Side-chain replacements in an antibody Fv against methyltransferase H

The target is ribosomal RNA large subunit methyltransferase H from Bacillota: MKFKVFAVGDKIEKFYLEAIKEYEKRLSRYCDIKLIHIKKEEQLQSKLRSNSFVIAVSTTEQPISSEDLASKIDNWALTGSSDVSIVIGGNDFPHHDIVTLSQMEMDVGLKTTILFEQVYRAYRIINNHPYHK

The starting Fv, numbered sequentially along each chain: VH: EVQLQESGPSLVKPSQTLSLTCSVTGDSISSGGWSWIRKFPGNKLEYMGYISSTGRTRYHPSLKSRISITRDTSKNQYYLQLNSVTTEDTATYYCAREAVAYWGQGTSVTVSS VL: DIVLTQSPATLSVTPGDSVSLSCRASQSIHMYLHWYQQKSHESPRLLIKYANMLMSGIPSRFSGSGSGTDFTLSINSVETEDFGMYFCQQTNKTPFTFGGGTKLEIK

The predicted pose of the binder on its target:
Amino acid sequence: MKFKVFAVGDKIEKFYLEAIKEYEKRLSRYCDIKLIHIKKEEQLQSKLRSNSFVIAVSTTEQPISSEDLASKIDNWALTGSSDVSIVIGGNDFPHHDIVTLSQMEMDVGLKTTILFEQVYRAYRIINNHPYHK
Amino acid sequence: EVQLQESGPSLVKPSQTLSLTCSVTGDSISSGGWSWIRKFPGNKLEYMGYISSTGRTRYHPSLKSRISITRDTSKNQYYLQLNSVTTEDTATYYCAREAVAYWGQGTSVTVSS
Amino acid sequence: DIVLTQSPATLSVTPGDSVSLSCRASQSIHMYLHWYQQKSHESPRLLIKYANMLMSGIPSRFSGSGSGTDFTLSINSVETEDFGMYFCQQTNKTPFTFGGGTKLEIK
Repeated sequence: MKFKVFAVGDKIEKFYLEAIKEYEKRLSRYCDIKLIHIKKEEQLQSKLRSNSFVIAVSTTEQPISSEDLASKIDNWALTGSSDVSIVIGGNDFPHHDIVTLSQMEMDVGLKTTILFEQVYRAYRIINNHPYHK
Repeated sequence: EVQLQESGPSLVKPSQTLSLTCSVTGDSISSGGWSWIRKFPGNKLEYMGYISSTGRTRYHPSLKSRISITRDTSKNQYYLQLNSVTTEDTATYYCAREAVAYWGQGTSVTVSS
Repeated sequence: DIVLTQSPATLSVTPGDSVSLSCRASQSIHMYLHWYQQKSHESPRLLIKYANMLMSGIPSRFSGSGSGTDFTLSINSVETEDFGMYFCQQTNKTPFTFGGGTKLEIK
């Protein structure tokens, strides 16, 4: 599995980047995941490959549980979607599914940090490794 | 290019075990996941199960008690075993890369006395 | 289990006609719907992934649309090589399931 996490916003604070890097390191045993920072939304279209599988992170749907996110990730692996784009902070772009982590508005850096932690938690659930309670 | 080739018996007696092999060329079976799918007479398709790149398996609930999917990474092959077959297991069996991607040519299996 | 209902069961057309094939799901599968073509004596070929993603090497006359429960495969100006069986598949929830198929045949 490869994840491209597009974080759309002017700035990501250093302490969020440090947290994201830690989860990226822990995730390296399960998947290839990377953060792509997009300062302006108009640049997003050129960075999203046409004909790619795109997930939007939004505040508009019911929040997903950690168990349901793990199930989604596992099903993406089973369906040959070895390259998944996840977009945080964009407003108007093509996507195939929506995931709501929280209905609360948050800084893009915090929301991105939560996503990385939840992807790590999902892989702990999928593999029956200690972490999730 | 990835190529998948099914092999095994074309005739199996009821109550026996059906054993099929999928030989993979053009890619390592450790790099992705691999599926078995069957097509019954009358064009009904059934997704049977999957083995992941790490060796983790997932099976159709109706088959869980009698199906086994295993692999041999040194031979670049993965296998289907279906125990206690009946005439209702007569089908064309396909191996496939992932659940939706590339399918093999299929092998016809008849279960009959 | 999620049931996929394809209609019509058989569609008879003349080459050059434009056609639409329907797949309906028993519950929402969002966009986790895939389309296959199977010609006589061949293995299934993936045409469209995730409702609308045309696979590499598939002619642009094929397109897919829909989300939720109602999905359509469209073929603009059918060619003689397009005749055969068409299946939809869902991968929203296990067990993954297929539709019963639509036979596209020459009139």

Nothing here is measured in a lab; every structure and every effect on binding is a computed prediction.

Light Thr91, in CDR-L3, rests against Thr79 on a target helix. If light T91V were the only difference from the starting design, would binding stay the same?

Prediction: No, it would increase, and this candidate becomes the incumbent, the best design so far. Valine keeps the contact with target Thr79, and trading a hydroxyl for a methyl probably suits a partly buried spot. Heavy Tyr50 and Arg56 also gain hydrogen bonds, to target Asp74 and the Ile126 backbone respectively.

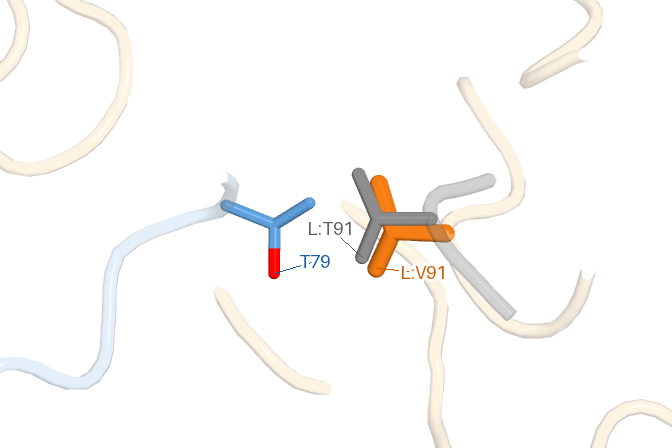
Light T91V beside target Thr79, with the old side chain gray, the new one orange and target residues blue. Only one of the repeated predictions is pictured each time, with dashes for its possible hydrogen bonds; some don't hold up in repeat predictions, and the text doesn't count them.

Heavy Glu98, in CDR-H3, only grazes target Leu78, Thr79 and Gly80. Could heavy E98N strengthen binding?

Prediction: No, binding likely stays level, and the incumbent stands. Asparagine brushes the same residues just as lightly, which suggests that the negative charge contributes little here.

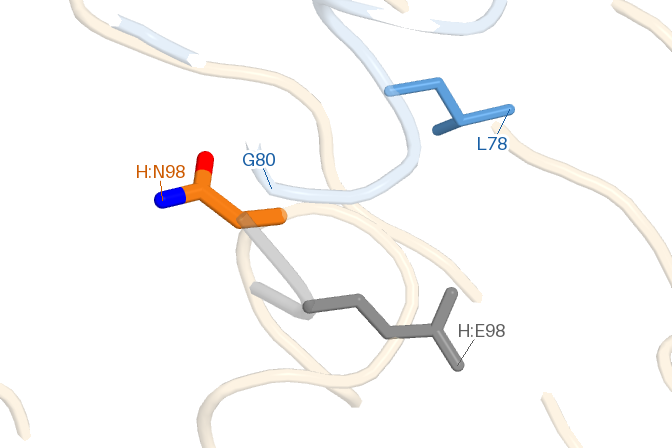
Heavy E98N with target Leu78 and Gly80.

Light Phe96, in CDR-L3, lies against Asn75, Leu78 and Thr79 of the target helix. How does light F96V affect the thermodynamic favourability of binding?

Prediction: It goes down sharply. Valine makes no lasting contact with the target, and light His34 and Asn52 lose hydrogen bonds to it. Although still hydrophobic, valine is probably too short to fill the space the ring occupied.

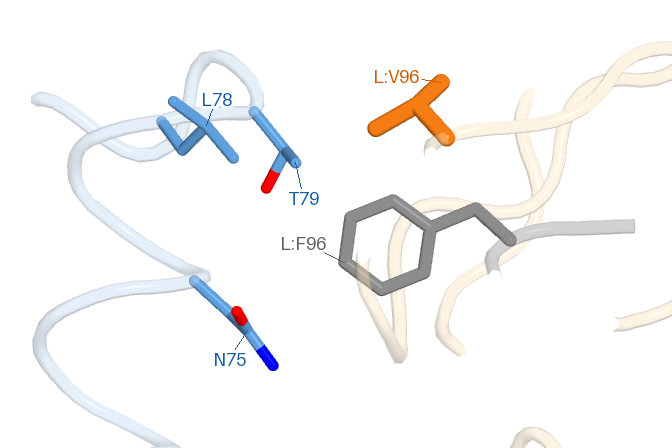
Light F96V with target Asn75, Leu78 and Thr79.

Heavy Ser35, in CDR-H1, just reaches target Leu78. Heavy Arg56, in CDR-H2, forms a salt bridge with target Asp74 and lies against Ile126, hydrogen-bonding to its backbone. Say whether heavy S35D with R56L raises binding.

Prediction: It doesn't; it lowers it. The aspartate has no stable contact, and the leucine only skims target Ile126. Either the lost salt bridge or a new charge near hydrophobic Leu78 could be responsible.

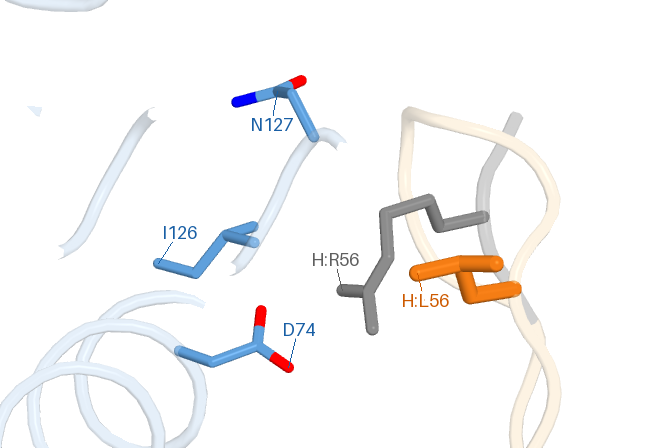
Heavy R56L with target Asp74, Ile126 and Asn127.

Heavy Arg58, in CDR-H2, also forms a salt bridge with target Asp74. Light Tyr50, in CDR-L2, contacts target Phe53 and Ser81 and hydrogen-bonds to Thr79 and Ser81. Should we expect heavy R58T with light Y50V to leave binding intact, or change it?

Prediction: Leave it about intact, so the incumbent stays. Threonine loses hold of the target, while valine gives up the hydrogen bonds but sits against target Phe53 and His96. These polar links may be dispensable, or the two replacements may offset each other.

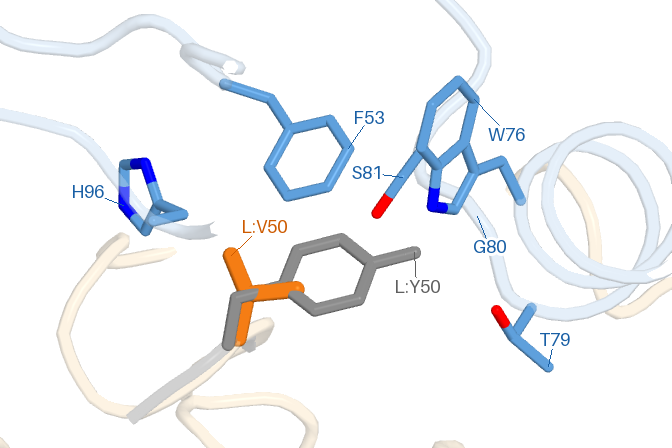
Light Y50V with target Phe53, Trp76, Thr79, Gly80, Ser81 and His96.

Hypothetically, would heavy R58Y alone, replacing that same partner of target Asp74, make the incumbent a worse binder or a better one?

Prediction: Worse. Tyrosine finds no steady partner, and light-chain contacts shift. Since the previous candidate lost this salt bridge without a net cost, the ring's bulk may be part of the trouble, though the contacts do not settle it.

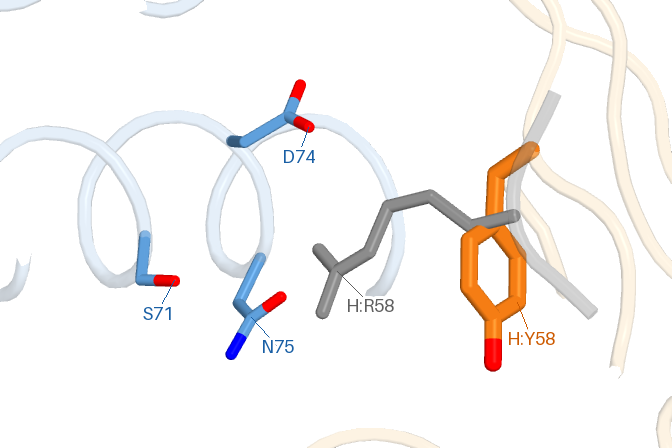
Heavy R58Y with target Ser71, Asp74 and Asn75.

Light Lys49, a framework residue, hydrogen-bonds to the backbone of target Gly80. Light Met53, in CDR-L2, nestles against target loop residues Asn51, Ser52, Phe53 and His96. If light K49N and M53Y were the only differences from the incumbent, would binding stay the same?

Prediction: No, it would decrease greatly. The asparagine loses the backbone bond and only grazes target Thr79. The tyrosine hydrogen-bonds to and touches target Asn51 but leaves the other three residues. Either loss could matter.

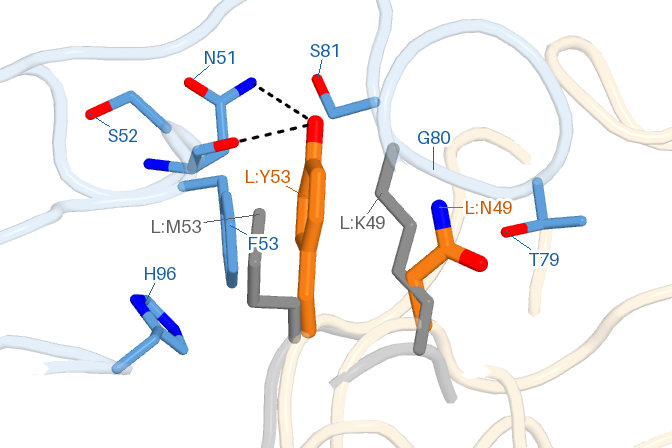
Light K49N and M53Y with target Asn51, Ser52, Phe53, Thr79, Gly80, Ser81 and His96.

Could light M53F on its own, at the methionine facing those target loops, boost binding?

Prediction: No, it likely reduces binding by a wide margin. Phenylalanine touches the same four residues, although neighbouring light Asn52 loses its hydrogen bond to target His96. The contacts explain little of so large a drop; a rigid ring may fit poorly where methionine can bend.

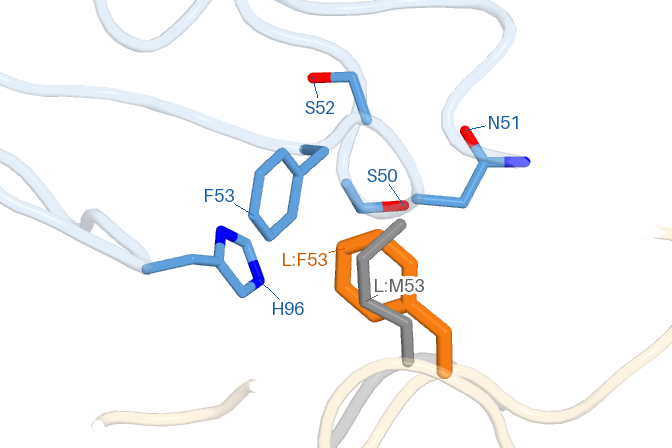
Light M53F with target Ser50, Asn51, Ser52, Phe53 and His96.

Heavy Tyr50, in CDR-H2, hydrogen-bonds to target Asp74 and leans on Leu78. Light Tyr32, in CDR-L1, fits against target Phe53, Trp76 and Asp97 and hydrogen-bonds to the last two. What do heavy Y50F and light Y32T together do to the favourability of binding?

Prediction: It goes down. Phenylalanine keeps the contact with target Leu78 but has no hydroxyl for Asp74. Threonine still touches target Phe53 and Asp97 but loses Trp76 and both hydrogen bonds. The lost polar links plausibly matter, but the cost cannot be assigned to either replacement.

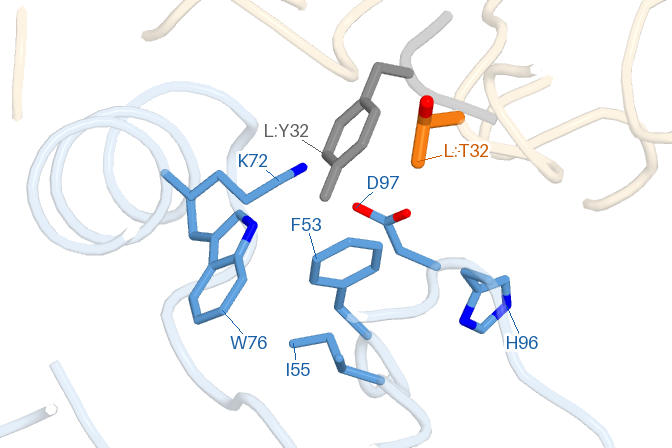
Light Y32T with target Phe53, Ile55, Lys72, Trp76, His96 and Asp97.

Heavy Thr54, in CDR-H2, hydrogen-bonds to target Asn127, near where heavy Arg56 holds Asp74 and Ile126. Say whether heavy T54A with R56G raises binding.

Prediction: It doesn't; binding weakens. Alanine hardly reaches target Asn127, and glycine makes no lasting contact. Together they strip this loop of several polar links, the likely cause.

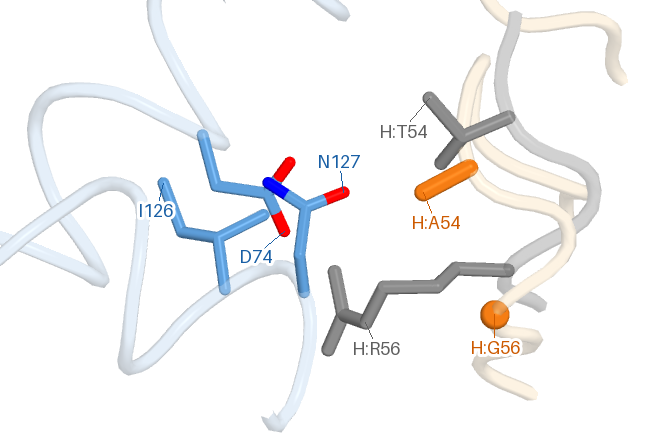
Heavy T54A and R56G with target Asp74, Ile126 and Asn127.

Light Tyr32 uses its ring and hydroxyl among target Phe53, Trp76 and Asp97. Should we expect light Y32W to preserve binding, or change it?

Prediction: Change it, much for the worse. The complex cannot be modelled with confidence, so the new contacts are unknown. Tryptophan is larger and lacks the hydroxyl, and either difference might spoil the fit.

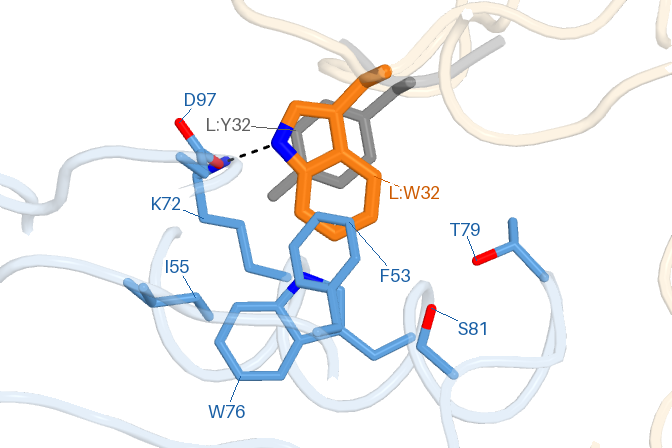
Light Y32W with target Phe53, Ile55, Lys72, Trp76, Thr79, Ser81 and Asp97.

Heavy Arg56 links target Asp74 and Ile126. Would heavy R56Y, made alone, give a worse binder or a better one?

Prediction: Worse. Tyrosine still lies against target Ile126, but the salt bridge and backbone hydrogen bond are gone. This single replacement agrees with the leucine and glycine candidates, suggesting that the site needs arginine's charge and hydrogen-bond donors more than bulk.

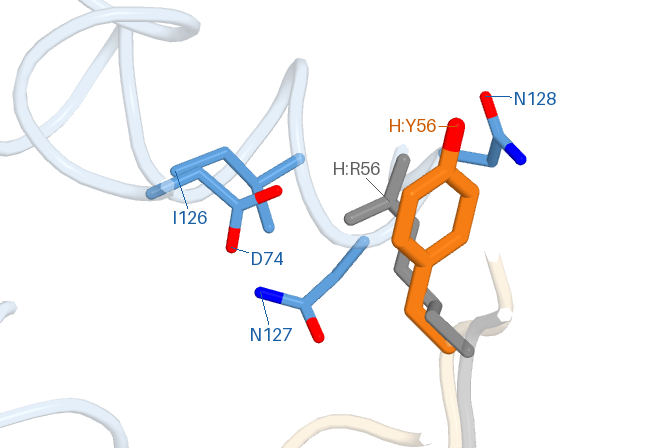
Heavy R56Y with target Asp74, Ile126, Asn127 and Asn128.

Heavy Gly33, in CDR-H1, has no steady contact with the target, while light Met53 meets target Asn51, Ser52, Phe53 and His96. If heavy G33F and light M53I were the only differences from the incumbent, would binding stay the same?

Prediction: No, it would increase, and both replacements join light T91V in the new incumbent. Phenylalanine reaches target Ala77 and Leu78, plausibly covering hydrophobic surface that glycine left open. Isoleucine keeps all of methionine's partners except Ser52, without adding a ring. Neither is tested alone, so the gain belongs to the pair.

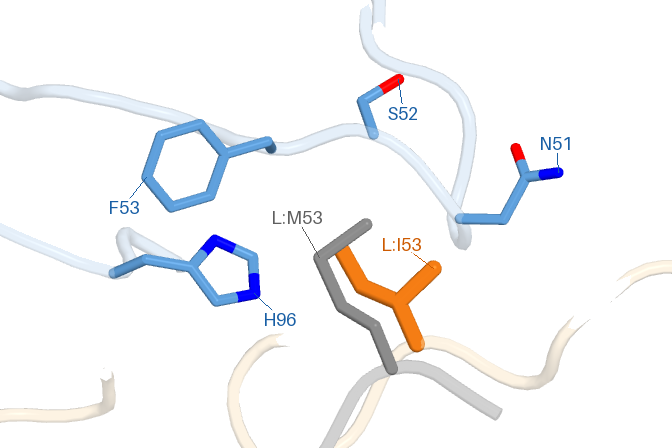
Light M53I with target Asn51, Ser52, Phe53 and His96.

In this incumbent's CDR-H3, heavy Glu98 skims target Ala77 and Leu78, and heavy Val100 rests on Thr79. Could heavy E98N with V100G strengthen binding?

Prediction: Yes, it likely does, and both are kept. Asparagine now settles against target Leu78 and Gly80, while glycine gives up the Thr79 contact. E98N alone made no clear difference earlier, so glycine's flexibility, or the replacements adopted since, may let the loop sit closer.

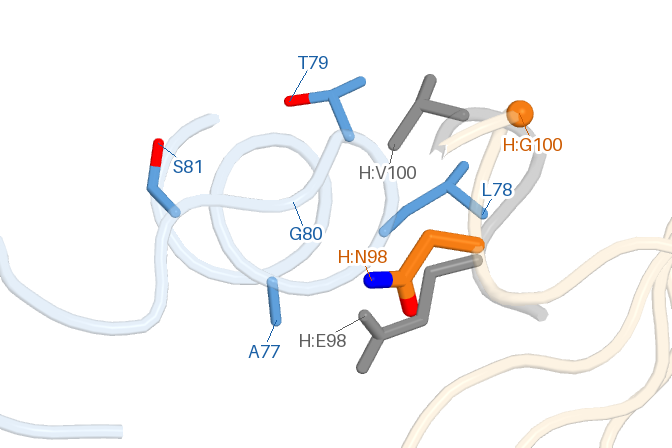
Heavy E98N and V100G with target Ala77, Leu78, Thr79, Gly80 and Ser81.

The best design overall carries heavy G33F, E98N and V100G with light M53I and T91V. Its interface is modelled with confidence, and it is predicted to bind far better than the start: VH: EVQLQESGPSLVKPSQTLSLTCSVTGDSISSGFWSWIRKFPGNKLEYMGYISSTGRTRYHPSLKSRISITRDTSKNQYYLQLNSVTTEDTATYYCARNAGAYWGQGTSVTVSS VL: DIVLTQSPATLSVTPGDSVSLSCRASQSIHMYLHWYQQKSHESPRLLIKYANILMSGIPSRFSGSGSGTDFTLSINSVETEDFGMYFCQQVNKTPFTFGGGTKLEIK

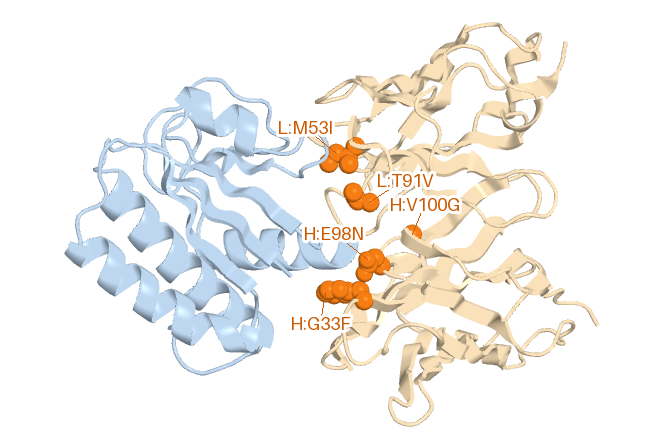
The final complex, with the target pale blue, the binder pale orange and side chains that differ from the start as orange spheres.

The predictions favor hydrophobic cover over the target helix at Ala77, Leu78 and Thr79, supplied by light Phe96 and Val91 with heavy Phe33 and Tyr50. They also favor the combination of heavy Asn98 and Gly100, flanking heavy Ala99 and its backbone hydrogen bond to target Leu78.

Around that patch, they favor arginine at heavy 56 for target Asp74, tyrosine at light 32 for target Trp76 and Asp97, and methionine or isoleucine at light 53 for the target loops bearing Phe53 and His96. Heavy Arg58 and light Tyr50 appear more negotiable, at least when replaced together.

The changes to avoid, by these predictions, are shrinking light Phe96, giving up heavy Arg56, swapping light Tyr32 for tryptophan, and placing an aromatic ring at light 53 or tyrosine at heavy 58.